The target is DNA-binding protein HB1: MAYNKSDLVSKIAQKSNLTKAQAEAAVNAFQDVFVEAMKSGEGLKLTGLFSAERVKRAARTGRNPRTGEQIDIPASYGVRISAGSLLKKAVTE

The starting design is a 90-residue minibinder: SRIRMEVTVTPKKGKKGKMSAKQRRRARRIIRNAQRLIDEGNASGSERDLQSGITMATMELASLAAIAETADMEVEVDFTPVSDDELEHQ

The predicted pose of the binder on its target:
């Protein structure tokens, strides 16, 4: 079961000496900073846990192999996600 | 607006990546969990909840990235706006 924002806020309050209101404010700020980092192209790196970096995908053309129809694929952005050592250890054992 | 999430798991450059059956089951569960987070954000109708869905889904996918790295694979995700033709939910 995945944690949603509310679950994360509750767990952070439990693990820290913060109220739920304080924990929620911190989580909201983290989300704002995360989005800003993705928009800027800088990405986010939490050493030991994970990194997320924006990758640019160039505009290109492709072909539907069944019909032969050429398809225009516009430029876009994706996110490359990499795991840190603590997270790798957690999911293997 | 609404967001479509697409997850791509491919071998790392120059590597023959392969996940075991157990790893593929874990990967599918993680992707389903991430999709649920996106769906919750889409259903909310607020930009903040949409951004929360994206953020939380990305953090969930970090677990997939950890599994993928042990199999010499990498994880990329695309978040794209839902087209006008597909805006029929609401």
């Amino acid at each position: 079961m995945a944690y949603n924002k509310s679950d994360l806020v509750s767990k952070i309050a439990q693990k820290s000496n913060l109220t739920k209101a304080q924990a929620e404010a911190a989580v909201n700020a983290f989300q704002d900073v995360f989005v800003e980092a993705m928009k800027s192209g800088e990405g986010l790196k939490l050493t030991g846990l994970f990194s997320a970096e924006r990758v640019k995908r160039a505009a290109r053309t492709g072909r539907n192999p069944r019909t032969g129809e050429q398809i225009d694929i516009p430029a876009s952005y994706g996110v490359r996600i990499s795991a840190g050592s603590l997270l790798k250890k957690a999911v293997t054992e | 607006s609404r967001i479509r999430m697409e997850v791509t798991v491919t071998p790392k450059k120059g590597k023959k990546g392969k996940m075991s059956a157990k790893q593929r089951r874990r990967a599918r569960r993680i992707i389903r969990n991430a999709q649920r987070l996106i769906d919750e954000g889409n259903a909310s109708g607020s930009e903040r909840d949409l951004q929360s869905g994206i953020t939380m889904a990305t953090m969930e996918l970090a677990s997939l990235a950890a599994i993928a790295e042990t199999a010499d694979m990498e994880v990329e995700v695309d978040f794209t706006p839902v087209s006008d033709d597909e805006l029929e939910h609401q």

The site has a hydrophobic middle, including target Phe30, Phe34, Phe50 and Ile81, with charged residues around its rim. The binder lays its second helix across this patch, pairs its second strand with the target backbone at Val79 and Ile81, and adds outlying contacts from its first helix.

All structures and outcomes here are computed, with no binding measurements behind them. Each step makes one or two substitutions in the best binder so far, the working design, and only improvements are carried forward.

Problem: Could you tell me whether Ala62 to Ile, together with Val75 to Arg, improves affinity?

Solution: No, predicted affinity drops sharply. Ala62 sits against target Phe50, and Val75 makes a backbone hydrogen bond with target Ile81. The variant cannot be placed reliably on the target. Crowding at position 62 is plausible, but either substitution could be responsible.

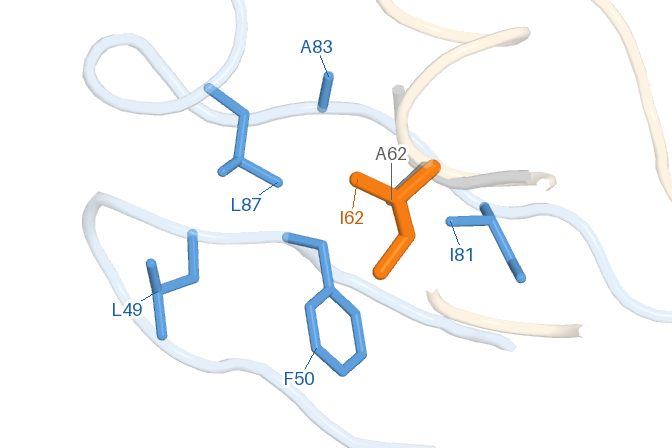
Ala62 to Ile, with the old side chain gray, the new one orange, and target residues including Phe50, Ile81 and Leu87 blue. Each close-up shows one of several predicted models, with close polar atoms joined by dashes; the text counts only contacts that most of the models share.

Problem: Does Leu61 to Phe help or hurt?

Solution: It hurts predicted binding. Leu61 rests on target Ile81, and with Phe there is no dependable model of the complex. Both are hydrophobic, so the rigid ring may simply be a poorer shape.

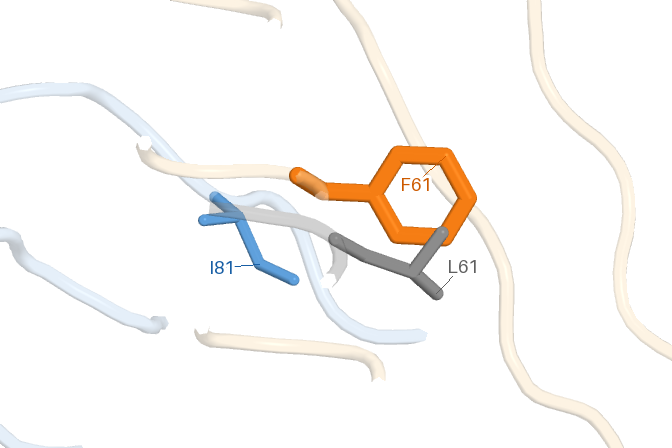
Leu61 to Phe, beside target Ile81.

Problem: Does Glu69 to Asp compromise binding relative to the working design?

Solution: No, the two are predicted to be about level. Both acids lie against target Lys88 and form a salt bridge with it, suggesting that the shorter one has enough reach. Glu69 stays.

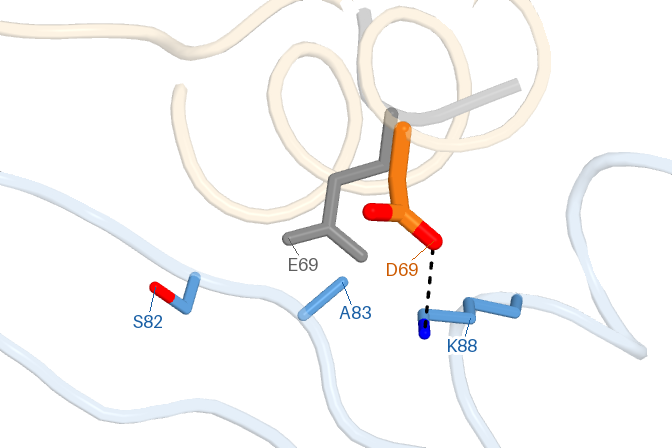
Glu69 to Asp, with target Ser82, Ala83 and Lys88.

Problem: Is complex formation favoured or disfavoured by Arg48 to Lys with Ser63 to Glu?

Solution: Disfavoured, in the prediction. Arg48 forms a salt bridge with target Asp32, while Ser63 grazes target Leu87 and Val91. The new arrangement is uncertain. A charge beside those hydrophobic residues could be costly, though this pair does not isolate it.

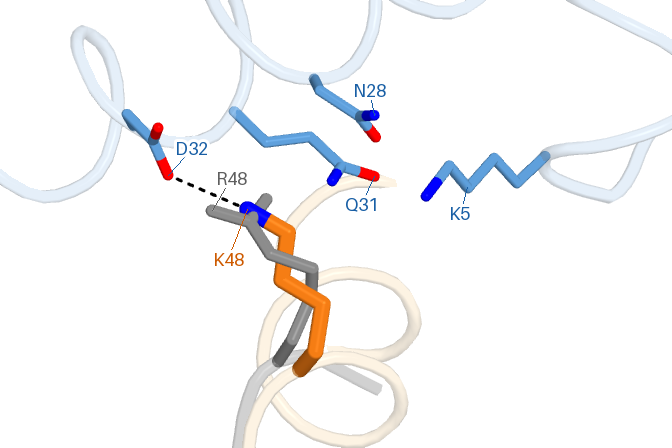
Arg48 to Lys, with target Lys5, Gln31 and Asp32.

Problem: Do Asn33 to Tyr and Gln51 to Leu improve affinity for the target?

Solution: No, computed affinity falls. Asn33, in the first helix, touches target Ala2, and Gln51, in the second, touches target Val35. No trustworthy placement emerges for the variant, so contacts cannot explain the loss.

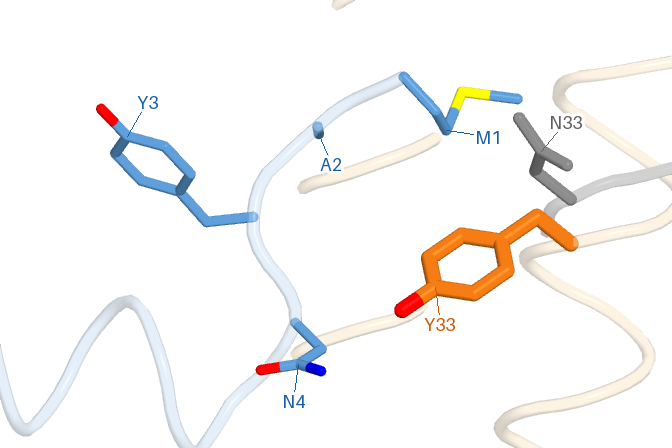
Asn33 to Tyr, beside target Met1 through Asn4.

Problem: Do Val77 to Met and Asp78 to Asn help or hurt?

Solution: They hurt modelled binding. Val77 pairs with the backbone of target Val79 and nestles against Val79 and Ile81; Asp78 forms a salt bridge with target Arg57. The new contacts are unclear, but giving up a strand-friendly valine, a negative charge or both could account for it.

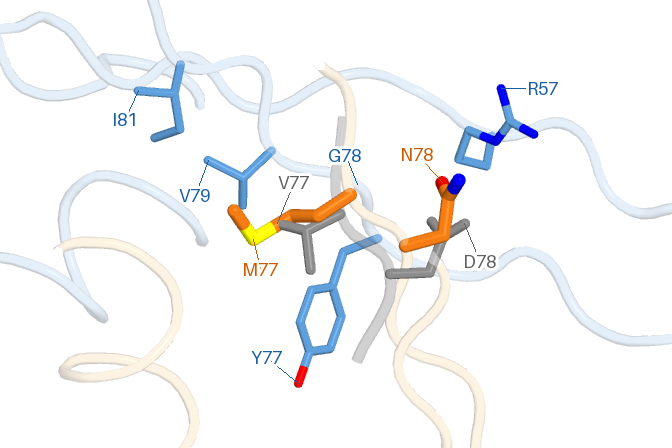
Val77 to Met and Asp78 to Asn, with target Arg57, Val79 and Ile81.

Problem: Does Ser52 to Asp compromise binding?

Solution: No, predicted binding roughly matches the working design. Asp keeps the hydrogen bond to target Gln31 and adds a salt bridge to target Lys5. Elsewhere, binder Thr55 loses target Phe34, Met59 loses target Phe50, and Glu69 loses its salt bridge. These changes may cancel, and Ser52 stays.

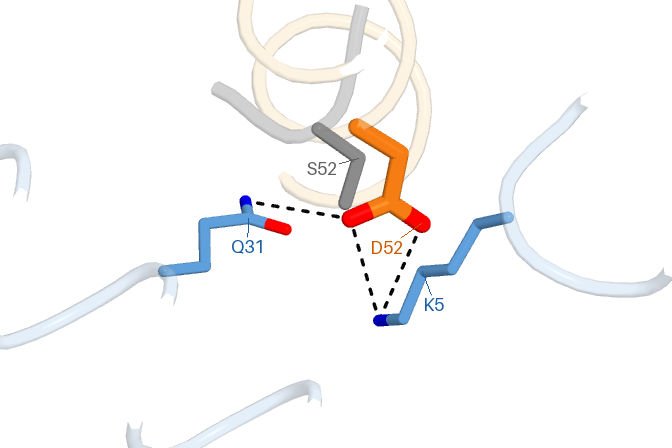
Ser52 to Asp, with target Lys5 and Gln31.

Problem: Do Arg26 to Ile and Glu60 to Ile favour or disfavour the complex?

Solution: They are predicted to disfavour it. Arg26 donates a hydrogen bond to the backbone of target Val91, while Glu60 only brushes target Ala2. An Ile side chain cannot supply that bond, which may matter, but the variant's position is too uncertain to tell.

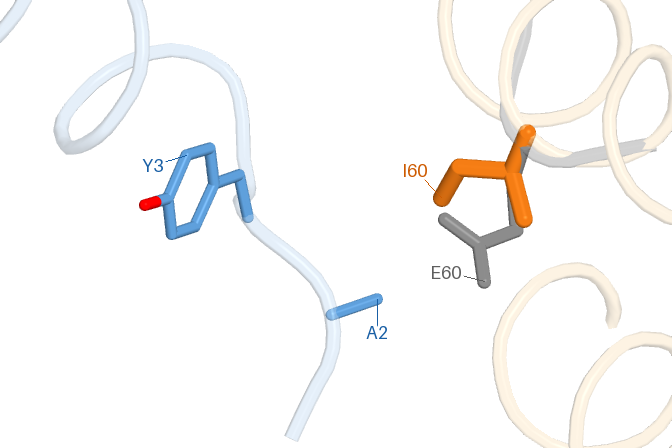
Glu60 to Ile, beside target Ala2 and Tyr3.

Problem: Would Arg48 to His, along with Glu74 to Trp, improve affinity?

Solution: No, expected affinity is about steady. His48 gives up the salt bridge to target Asp32, while Trp74 leans on target Arg80, which Glu74 hardly reaches. Some packing on target Phe30 and Val91 also disappears. Gains may offset losses, and neither substitution is kept.

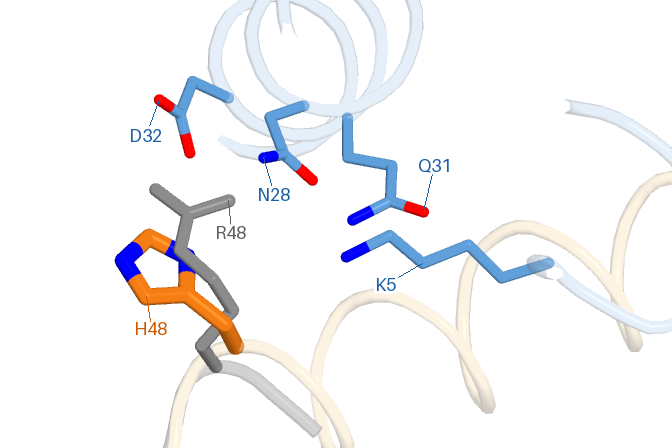
Arg48 to His, with target Lys5, Gln31 and Asp32.

Problem: Do Thr58 to Ile and Glu60 to Thr help or hurt?

Solution: They help predicted binding, and both join the working design. Ile58 meets the same target residues as Thr, Phe34 and Ile81, but replaces a hydroxyl with hydrocarbon, which plausibly suits them better. Position 60 still just skims target Ala2, and binder Phe79 gains contact with target Val79. Neither substitution can take sole credit.

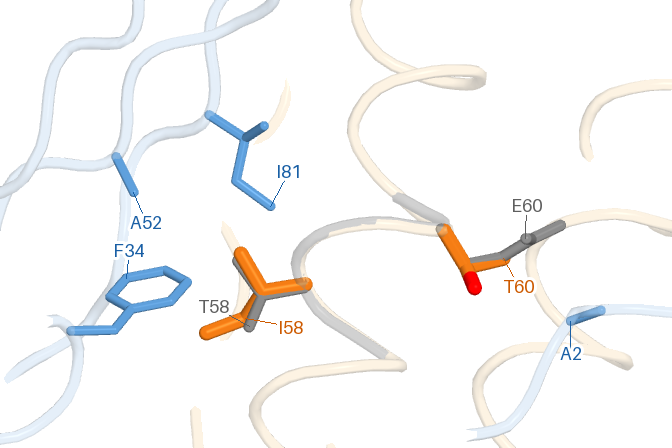
Thr58 to Ile and Glu60 to Thr, with target Ala2, Phe34 and Ile81.

Problem: Do Arg36 to Ser and Met56 to Gln compromise binding?

Solution: Yes, computed binding is weaker. Ser36 loses the arginine's hydrogen bond to the backbone of target Ala2. Met56 spans target Tyr3, Asn4, Lys5 and Leu8; Gln adds a hydrogen bond to the Lys5 backbone but lets go of Tyr3 and Leu8. The new bond apparently cannot cover the combined losses.

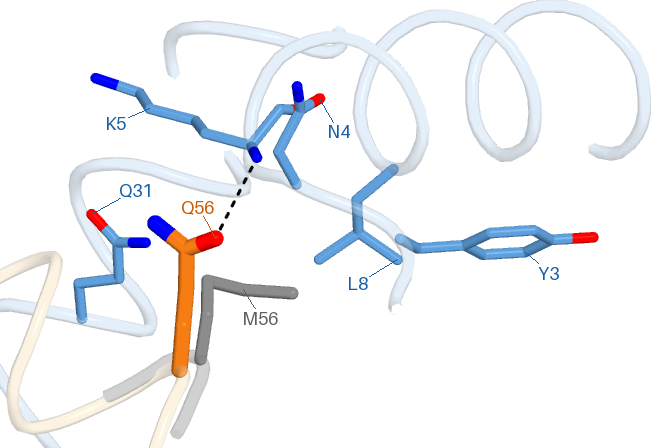
Met56 to Gln, with target Tyr3, Asn4, Lys5 and Leu8.

Problem: Is complex formation favoured or disfavoured by Asn33 to Asp with Met59 to Ile?

Solution: Favoured, as modelled, and both are carried forward. Asp33 keeps target Ala2 and also reaches Met1, where its charge may suit the target's amino terminus. Ile59 keeps target Phe50 but loses Phe30, and binder Ser52 gains a hydrogen bond to target Lys5. Which substitution matters more is unresolved.

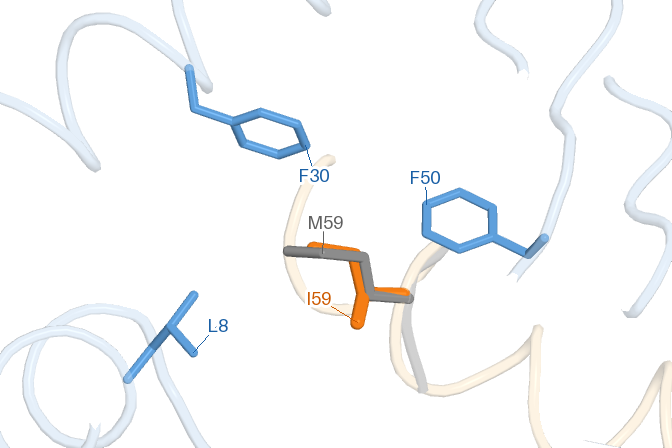
Met59 to Ile, with target Leu8, Phe30 and Phe50.

Problem: Can you tell me whether Ile67 to Val improves affinity?

Solution: No, predicted affinity hardly moves. The smaller Val still reaches target Val91, which may be enough, although binder Glu69 loses a hydrogen bond to the backbone of target Ala83 and binder Phe79 leaves target Val79. Ile67 stays.

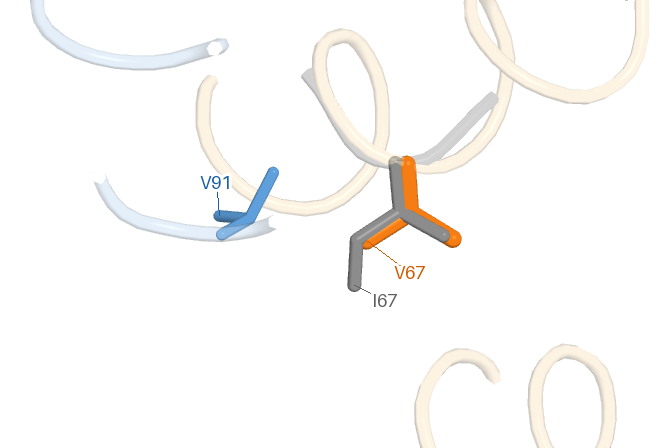
Ile67 to Val, beside target Val91.

Problem: Does Ser63 to Thr help or hurt?

Solution: Neither, in the prediction. Ser63 makes only glancing contact with target Val91, and Thr does likewise with Leu87 and Val91. Binder Asp33 picks up a hydrogen bond to the backbone of target Ala2, without evident benefit. Ser63 stays.

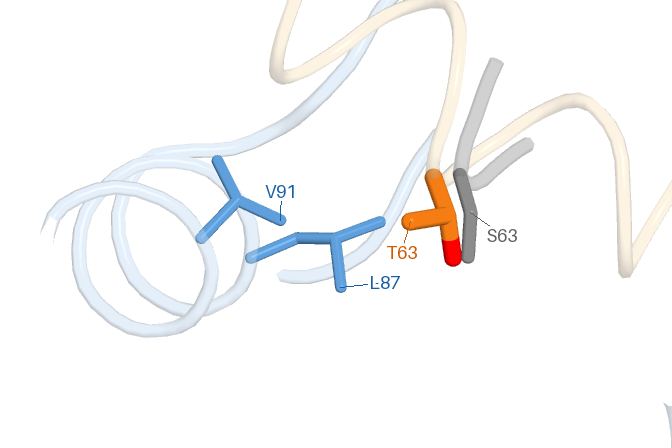
Ser63 to Thr, with target Leu87 and Val91.

Problem: Does Ala62 to Gln compromise binding relative to the working design?

Solution: Yes, predicted binding is far worse. Gln keeps target Phe50 and adds Ile81, which binder Val75 now also leans on. However, binder Ile58 and Leu61 lose Ile81, and binder Ile59 loses Phe50. The longer side chain seems to prop the helix away from the patch, consistent with the earlier pair that included Ala62 to Ile.

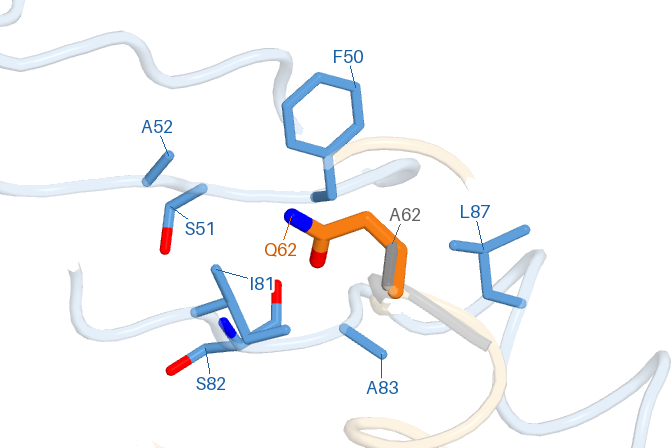
Ala62 to Gln, with target Phe50, Ile81 and Leu87.

Problem: Is complex formation favoured or disfavoured by Thr55 to Met?

Solution: Favoured, by the computation, and Met55 is kept. In the working design Thr55 rests only on target Phe34, whereas Met reaches Phe30 and Gln31 too. A long, flexible, nonpolar side chain probably fills the space by these rings better.

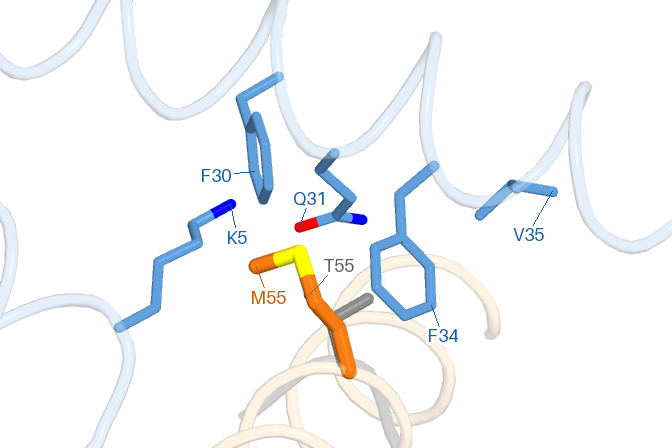
Thr55 to Met, with target Phe30, Gln31 and Phe34.

The best design overall carries Asn33 to Asp, Thr55 to Met, Thr58 to Ile, Met59 to Ile and Glu60 to Thr. It is predicted to be far better than the start, with a confidently modelled interface.

Its sequence is: SRIRMEVTVTPKKGKKGKMSAKQRRRARRIIRDAQRLIDEGNASGSERDLQSGIMMAIITLASLAAIAETADMEVEVDFTPVSDDELEHQ

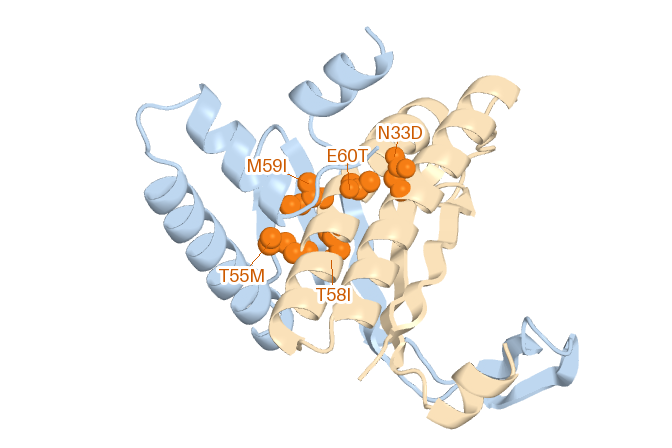
The final complex, with the target pale blue, the binder pale orange and the substituted side chains as orange spheres.

Against HB1, the predictions favour a hydrophobic helix face: binder Met55, Ile58, Ile59 and Leu61 over target Phe30, Phe34, Phe50 and Ile81, with Met56 reaching target Leu8. Only the gain from Met55 is isolated, as the other gains come in pairs. Size appears to matter, with room for a longer side chain at binder position 55, a preference for Leu over Phe at 61, and a strong preference for small Ala at 62.

Around that core, the favoured design keeps its strand pairing through Val75 and Val77, acids facing target Arg57, Arg80 and Lys88, and Arg26 bonded to the target backbone. Binder positions 52, 63, 67 and 69 tolerate the modest swaps tried singly. The predictions argue most clearly against bulk at 62 and Phe at 61, and more tentatively, from paired substitutions, against a polar residue at 56 or a negative charge at 63.